# Nanobody substitutions against THEM4

The target was acyl-coenzyme A thioesterase THEM4.

Target sequence: MGFMDYEDDQMCFVCGKQNADGLHLHFEMIGDDRIRTEFTPPKRFQGWKDILHGGIIATILDEVMVNGAYLRNIHAVTTKLEMRLRRPAAIGARLIFYGQIIKQDTRTVTTKAWAEQEDGTIVAEATGLLMKV

Starting nanobody, numbered sequentially rather than by an antibody scheme: EVQLQESGGGLVQAGGSLRLSCAASGSIAKYGLVGWYRQAPGKQREVVAVINSGGGTLYVDSVKGRFTISRDNAKNTVYLQMNSLKPEDTAVYYCNVRRFDDGVKQEWGKGTLVTVSS

A model of the two together, with the target as the first chain:
Amino acid sequence: MGFMDYEDDQMCFVCGKQNADGLHLHFEMIGDDRIRTEFTPPKRFQGWKDILHGGIIATILDEVMVNGAYLRNIHAVTTKLEMRLRRPAAIGARLIFYGQIIKQDTRTVTTKAWAEQEDGTIVAEATGLLMKV
Amino acid sequence: EVQLQESGGGLVQAGGSLRLSCAASGSIAKYGLVGWYRQAPGKQREVVAVINSGGGTLYVDSVKGRFTISRDNAKNTVYLQMNSLKPEDTAVYYCNVRRFDDGVKQEWGKGTLVTVSS
Repeated sequence: MGFMDYEDDQMCFVCGKQNADGLHLHFEMIGDDRIRTEFTPPKRFQGWKDILHGGIIATILDEVMVNGAYLRNIHAVTTKLEMRLRRPAAIGARLIFYGQIIKQDTRTVTTKAWAEQEDGTIVAEATGLLMKV
Repeated sequence: EVQLQESGGGLVQAGGSLRLSCAASGSIAKYGLVGWYRQAPGKQREVVAVINSGGGTLYVDSVKGRFTISRDNAKNTVYLQMNSLKPEDTAVYYCNVRRFDDGVKQEWGKGTLVTVSS
């Protein structure tokens, strides 16, 4: 079985504590089906002037979905990610990300996630299909 | 969509307690995440506490151990028990309900004022 194993070496861009260039986000559980994290975007992650790059939002949305499964001892990889960016997210403004497991089958996990401003305004949302490994 | 009405706000001395209620005009059972937000004078609205449909809760650090969120789906009501109140808890408190359908759907209450005097 060559390199089929998925290994966490603490170098994840979002949560890995060994990745000096990573975001180092901390995740908290809400019950057994939801996860939450916070991120205040620094200037170096901008796309257009003072607007957080949408790709960074997508990266964090993917991670809340995968990490939500991982913290429940479900090891899975993303096979499908669909995201909608609803509003620009400002550099320096704190964002809150939520992830939720919607259902599990023998081989898959269906997840949803969103990002909001501190005041509760939704800036992005996503759905994900994860394959158990 | 449901309409939300908060009650239970008012003036209280520091160290006191208040219980906020949020009555919904219809079922809240389908709203998987429910919460309380607050907006202090001159500040942006911020999350205070959230509770999911399974009863899991999360609180911001400034209110942990003092505030308790609960939901009663049978009565379509959300509560926030606030103990050991501090002047910095002075704010308008808003109830919020959320569900993920084809996108995130949410409803806000109109808010109830809590004033904590020193």

All structures and binding effects described here were predicted by a model, not measured in a laboratory.

## L58V

The first mutant shortened L58, a CDR2 residue of the binder that rested against target E28, I30 and R36. The predicted effect of L58V on binding, judged against the starting design, was a reduction.

Valine reached the same three residues, so no lost partner explained the result. Its shorter, branched side chain may have covered the patch less snugly. The starting design remained the template, the best design so far and the basis for the next mutant.

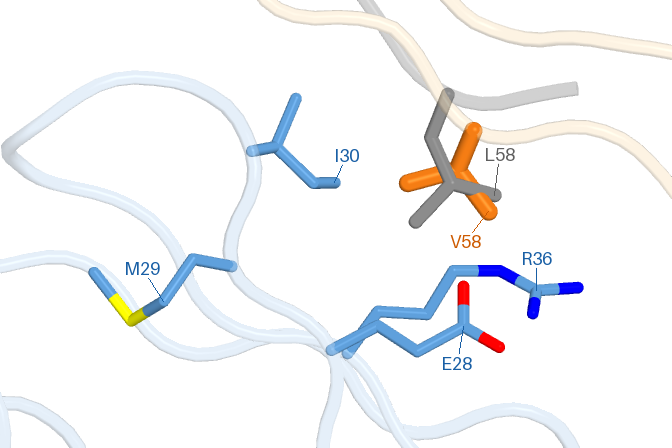
L58V beside target E28, I30 and R36, with the old side chain in gray, the new one in orange and target residues in blue. The close-ups each come from a single predicted structure, whose polar contacts are dashed; only those that persist from model to model count as bonds in the text.

## V50D/R98K

In the binder, CDR2 residue V50 only grazed target I30 and Y98, while CDR3 residue R98 formed a salt bridge with target E116 and a hydrogen bond to the G120 backbone. Put simply, V50D/R98K was predicted to make the nanobody stick more tightly.

D50 formed a salt bridge with target R34. K98 kept the bridge to E116 and traded the G120 bond for packing against target W114. Among other shifts, binder G56 replaced G32 as a backbone partner of R34, and binder Q106 gained contact with target I122. Either the added charge pair or the new packing could have helped. Both substitutions entered the template.

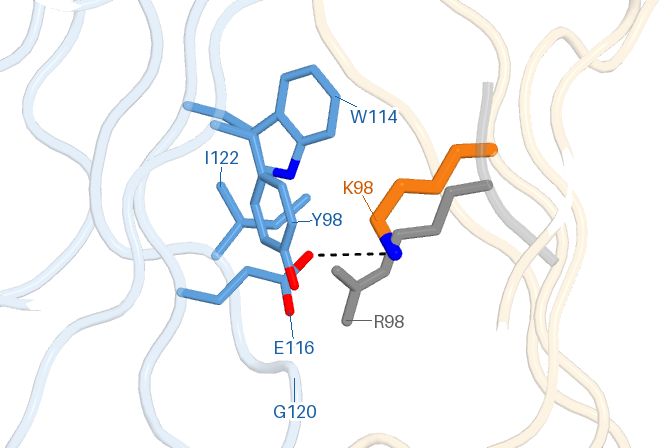
R98K with target Y98, W114, E116, G120 and I122.

## F100Y/V104A

Both positions lay in the binder's CDR3. F100 leaned on target W114 and hydrogen-bonded through its backbone to K112. V104 packed against target W114, I122 and E125, and its backbone bonded to R86 and E125. As far as predicted binding went, F100Y/V104A was strongly detrimental.

The model could not place this mutant reliably. Alanine probably left a hydrophobic gap, and the tyrosine hydroxyl may have been hard to accommodate, but their effects could not be separated. The template was kept.

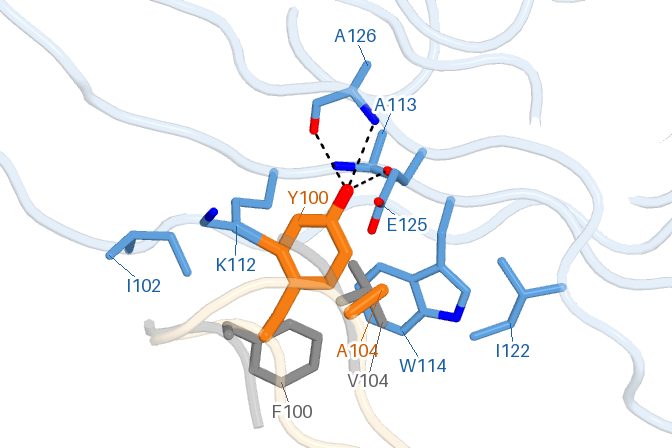
F100Y/V104A with target K112, W114, I122 and E125.

## N52M/Q106Y

Binder N52, in CDR2, hydrogen-bonded to target D33. Binder Q106, in CDR3, bonded to the backbone of target G120 and touched I122. Applied to the template, N52M/Q106Y heavily disfavored binding in the model.

No dependable complex emerged. Methionine cannot reproduce an amide's hydrogen bonding, and tyrosine is much bulkier than glutamine, so lost polar contacts and crowding were both plausible causes. Neither substitution was retained.

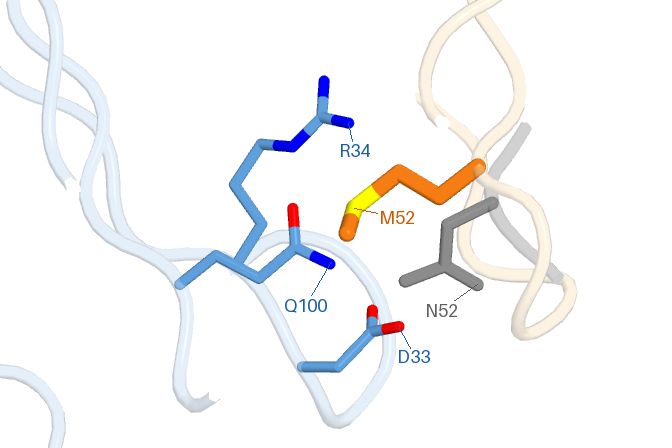
N52M with target D33, R34 and Q100.

## F100P/Q106T

This mutant altered two CDR3 residues: F100, which contacted target K112 and W114, and Q106, which contacted target G120 and I122. With F100P/Q106T engineered in, the nanobody was expected to be a far looser partner.

Its position on the target was too uncertain to assign contacts. Proline removed an aromatic ring and may have distorted the loop, while threonine may have been too short to reach G120. The template stayed as it was.

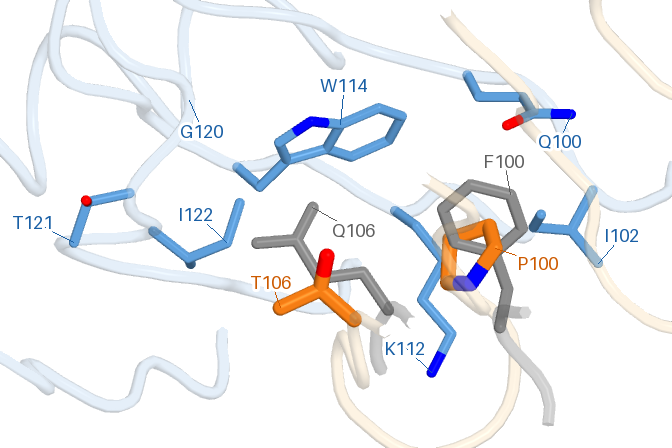
F100P/Q106T with target K112, W114, G120 and I122.

## F100R

Here binder F100, which lay against target W114 and made a backbone hydrogen bond to K112, was replaced on its own. Judged against the template, the computed effect of F100R on binding was a large reduction.

The model found no convincing binding arrangement. Arginine would put a flexible, positively charged side chain near target K112, so repulsion and lost aromatic packing were likely reasons. The substitution was dropped.

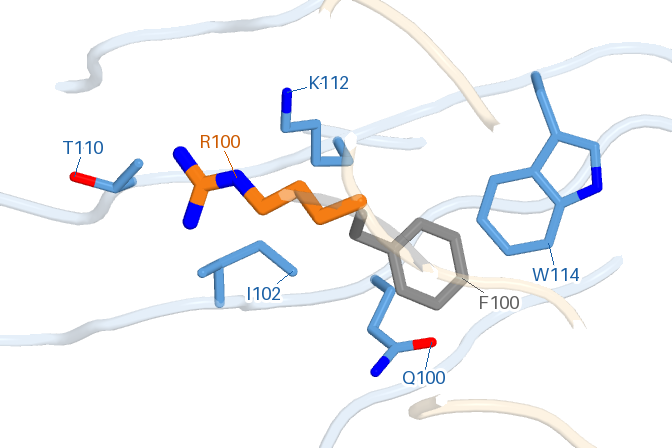
F100R laid onto the earlier design's pose, with target I102, K112 and W114.

## N52S

This substitution put a smaller polar residue in place of binder N52, the CDR2 hydrogen-bond partner of target D33. In short, N52S made the modelled nanobody hold the target more tightly.

Serine only brushed target D33 and Q100. Elsewhere, binder L33 gained packing against target R34 and binder F100 against target I102, while the bond from binder G56 to R34 disappeared. Serine's own contacts did not explain the gain, though its size may have let neighboring loops settle differently. N52S joined V50D/R98K in the template.

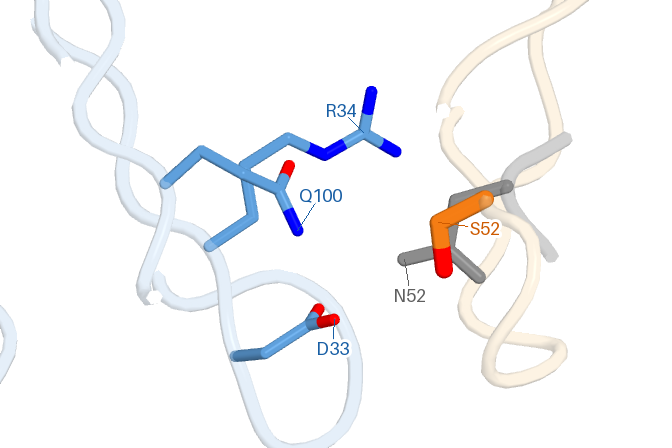
N52S with target D33, R34 and Q100.

## F100R in the S52 background

In the updated template, binder F100 packed against target I102, K112 and W114 and kept its backbone bond to K112. Where predicted binding was concerned, F100R was severely detrimental.

Once more, no trustworthy complex was obtained. The change in CDR2 had not made arginine acceptable, which supported the inference that this patch preferred an uncharged, hydrophobic group. F100 was retained.

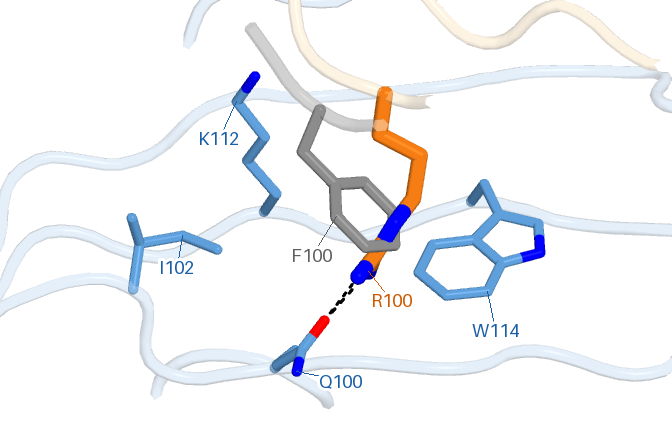
F100R with target Q100, I102, K112 and W114.

## S52T/G56T

These two CDR2 residues made only glancing contacts, S52 with target D33 and Q100, and G56 with target I30, G31 and R34. Introduced into the template, S52T/G56T was predicted to disfavor binding sharply.

The mutant could not be positioned with confidence. Light contact need not mean spare room: two branched side chains may have crowded the interface, or the loop may have needed glycine's backbone freedom. Neither substitution was carried forward.

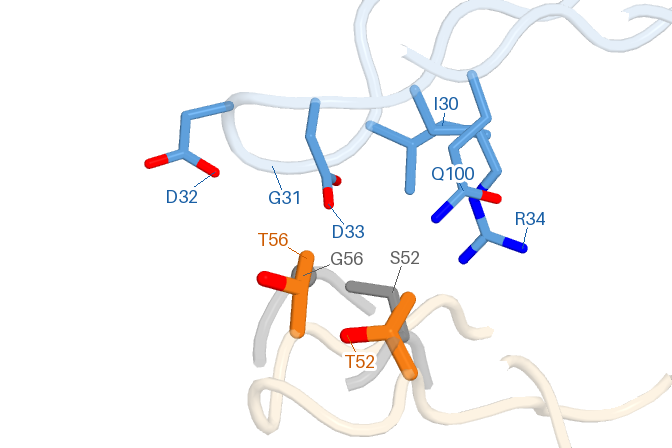
S52T/G56T with target I30, G31, D33, R34 and Q100.

## D50V/V104I

D50V restored the original CDR2 valine in place of the aspartate paired with target R34. V104I enlarged the CDR3 residue lying against target W114, I122 and E125. With both built in, the target was predicted to find the nanobody a tighter partner.

V50 made only slight contact with target I30 and Y98. I104 kept the same packing partners and the backbone bonds to target R86 and E125. In CDR1, G32 regained its bond to target R34 and L33 exchanged R34 for Y98, while in CDR3, F100 lost contact with target I102.

Isoleucine may have filled its site better, although its contribution was not isolated. The salt bridge to R34 appeared dispensable. This mutant became the template.

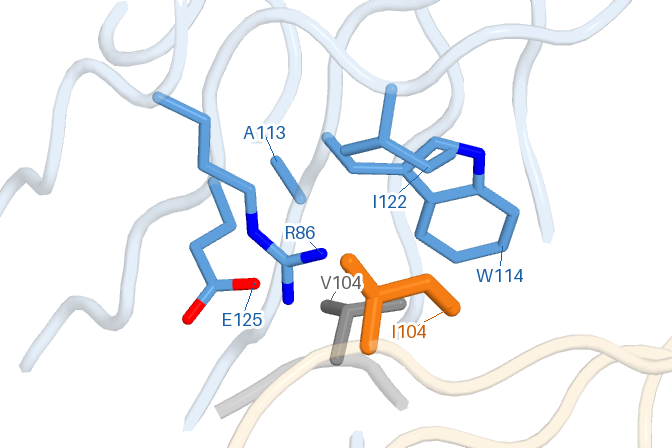
V104I with target R86, W114, I122 and E125.

## L33Y/I104V

Binder L33, in CDR1, sat against the rings of target Y98 and W114, and binder I104 covered target W114, I122 and E125. The modelled effect of L33Y/I104V, relative to the template, was a steep reduction in binding.

Y33 kept both aromatic partners and added contact with target R34 and a hydrogen bond to the G99 backbone. V104 kept its backbone bonds but stopped packing against E125. The extra contacts gave no sign of so large a drop; tyrosine's bulk or valine's smaller surface may have contributed. The template was unchanged.

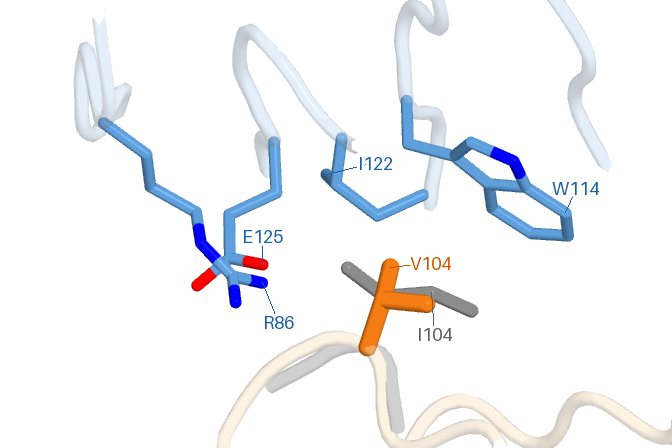
I104V with target R86, W114, I122 and E125.

## F100L/I104V

In the template's CDR3, F100 packed against target K112, W114, E125 and T127, and I104 against W114, I122 and E125. For predicted binding, F100L/I104V was detrimental.

L100 touched target Q100, K112 and W114 but lost E125, T127 and the backbone bond to K112. V104 again lacked packing against E125. The two smaller side chains probably covered this surface less fully, and neither was adopted.

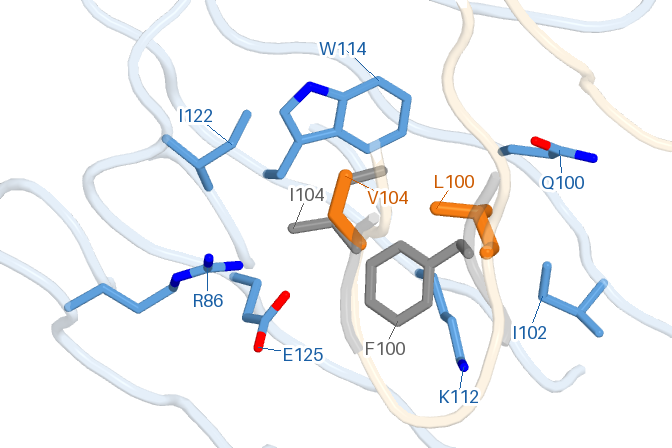
F100L/I104V with target Q100, K112, W114, I122 and E125.

## G32N

Binder G32, in CDR1, hydrogen-bonded through its backbone to target R34. Applied to the template, G32N strongly disfavored computed binding.

N32 preserved that bond and added packing against target Q100, so the contacts did not account for the loss. The loop may have relied on a conformation or close approach that suited glycine. G32 stayed.

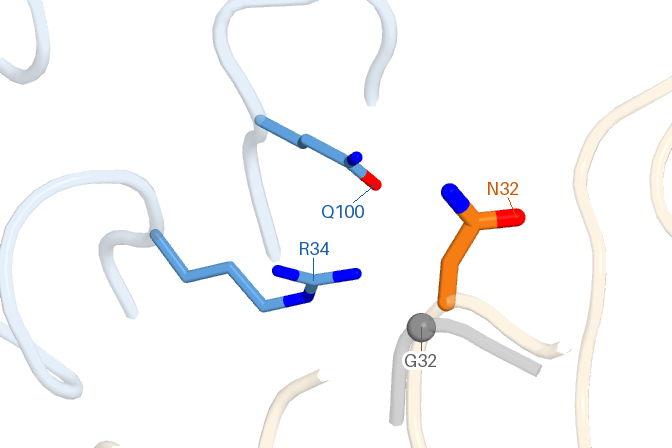
G32N with target R34 and Q100.

## L33T/S52A

Binder L33 contacted target Y98 and W114, and in this template binder S52 rested on target R34. Carrying L33T/S52A, the nanobody was expected to be a much looser partner.

T33 hydrogen-bonded to R34 but left both aromatic residues, and A52 merely skimmed target I30, D33 and R34. One polar contact was probably a poor exchange for hydrophobic packing, though losing the serine hydroxyl may also have mattered. The pair was discarded.

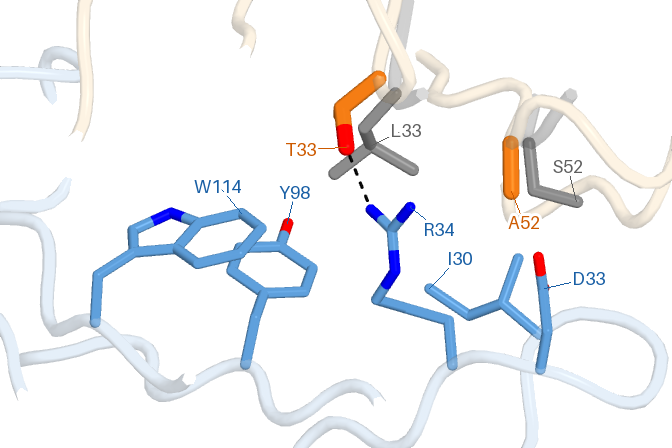
L33T/S52A with target I30, D33, R34, Y98 and W114.

## G32S/L33D

This mutant changed adjacent CDR1 residues: G32, whose backbone bonded to target R34, and L33, which lay on target Y98 and W114. Put simply, G32S/L33D was predicted to make the nanobody stick far less tightly.

S32 lost the backbone bond, and the binder's new D33 gave up the aromatic contacts for a salt bridge with R34. Another bridge appeared between binder D102 and target R84, while binder S52 and L58 lost packing against target R34 and E28, respectively. The new charge pairs apparently could not make up for the lost packing, the lost glycine or both. The template was kept.

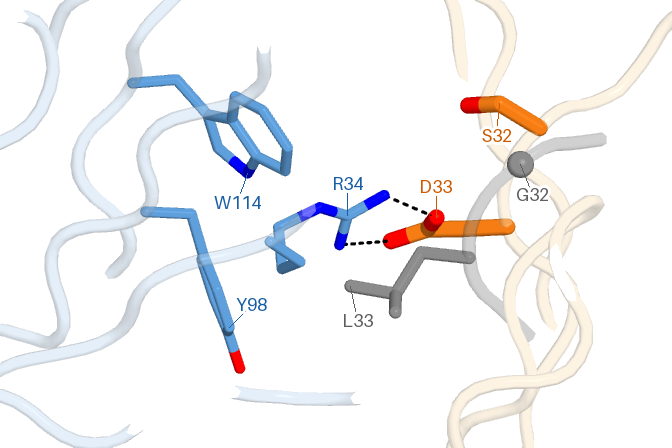
G32S/L33D with target R34, Y98 and W114.

## R98K/N52S/V104I

The best design overall came from the D50V/V104I mutant and differed from the start by R98K/N52S/V104I. It was predicted to bind far better than the starting nanobody, with moderate confidence in the modelled interface.

Final sequence: EVQLQESGGGLVQAGGSLRLSCAASGSIAKYGLVGWYRQAPGKQREVVAVISSGGGTLYVDSVKGRFTISRDNAKNTVYLQMNSLKPEDTAVYYCNVKRFDDGIKQEWGKGTLVTVSS

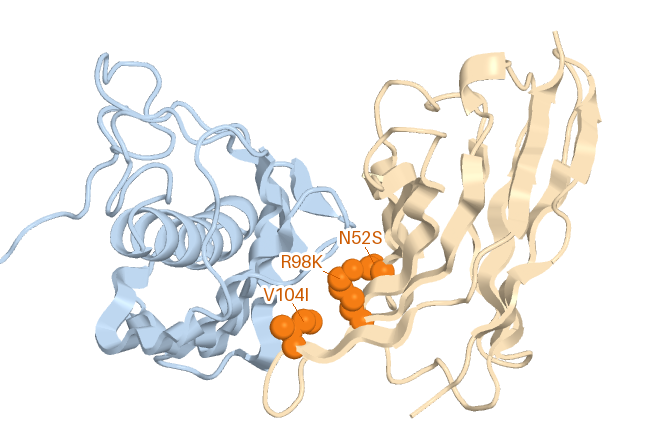
The whole final complex, with the target in pale blue, the binder in pale orange and side chains that differ from the start as orange spheres.

## What the predictions favored

The predictions favored hydrophobic coverage around target W114, supplied by leucine at binder position 33, phenylalanine at 100 and isoleucine at 104. Binder K98 also touched W114 while pairing its positive charge with target E116. CDR3 backbone bonds to target K112, R86 and E125 bordered this core, along with the bond from binder Q106 to target G120. Framework residues Y37, Q44, R45 and W108 contacted the target stretch from E116 to G120 but were never varied.

Near target I30 and R34, the preferred binder had glycine at 32, a small serine at 52 and leucine at 58. The clearest things to avoid were arginine at 100, asparagine at 32 and, less severely, valine at 58. Paired substitutions also argued, less directly, against polar or bulkier residues at 33, added bulk at 52 and 56, smaller side chains at 104, and replacing F100 or Q106. Extra salt bridges and hydrogen bonds did not rescue predicted binding when packing against the target's aromatic residues was lost.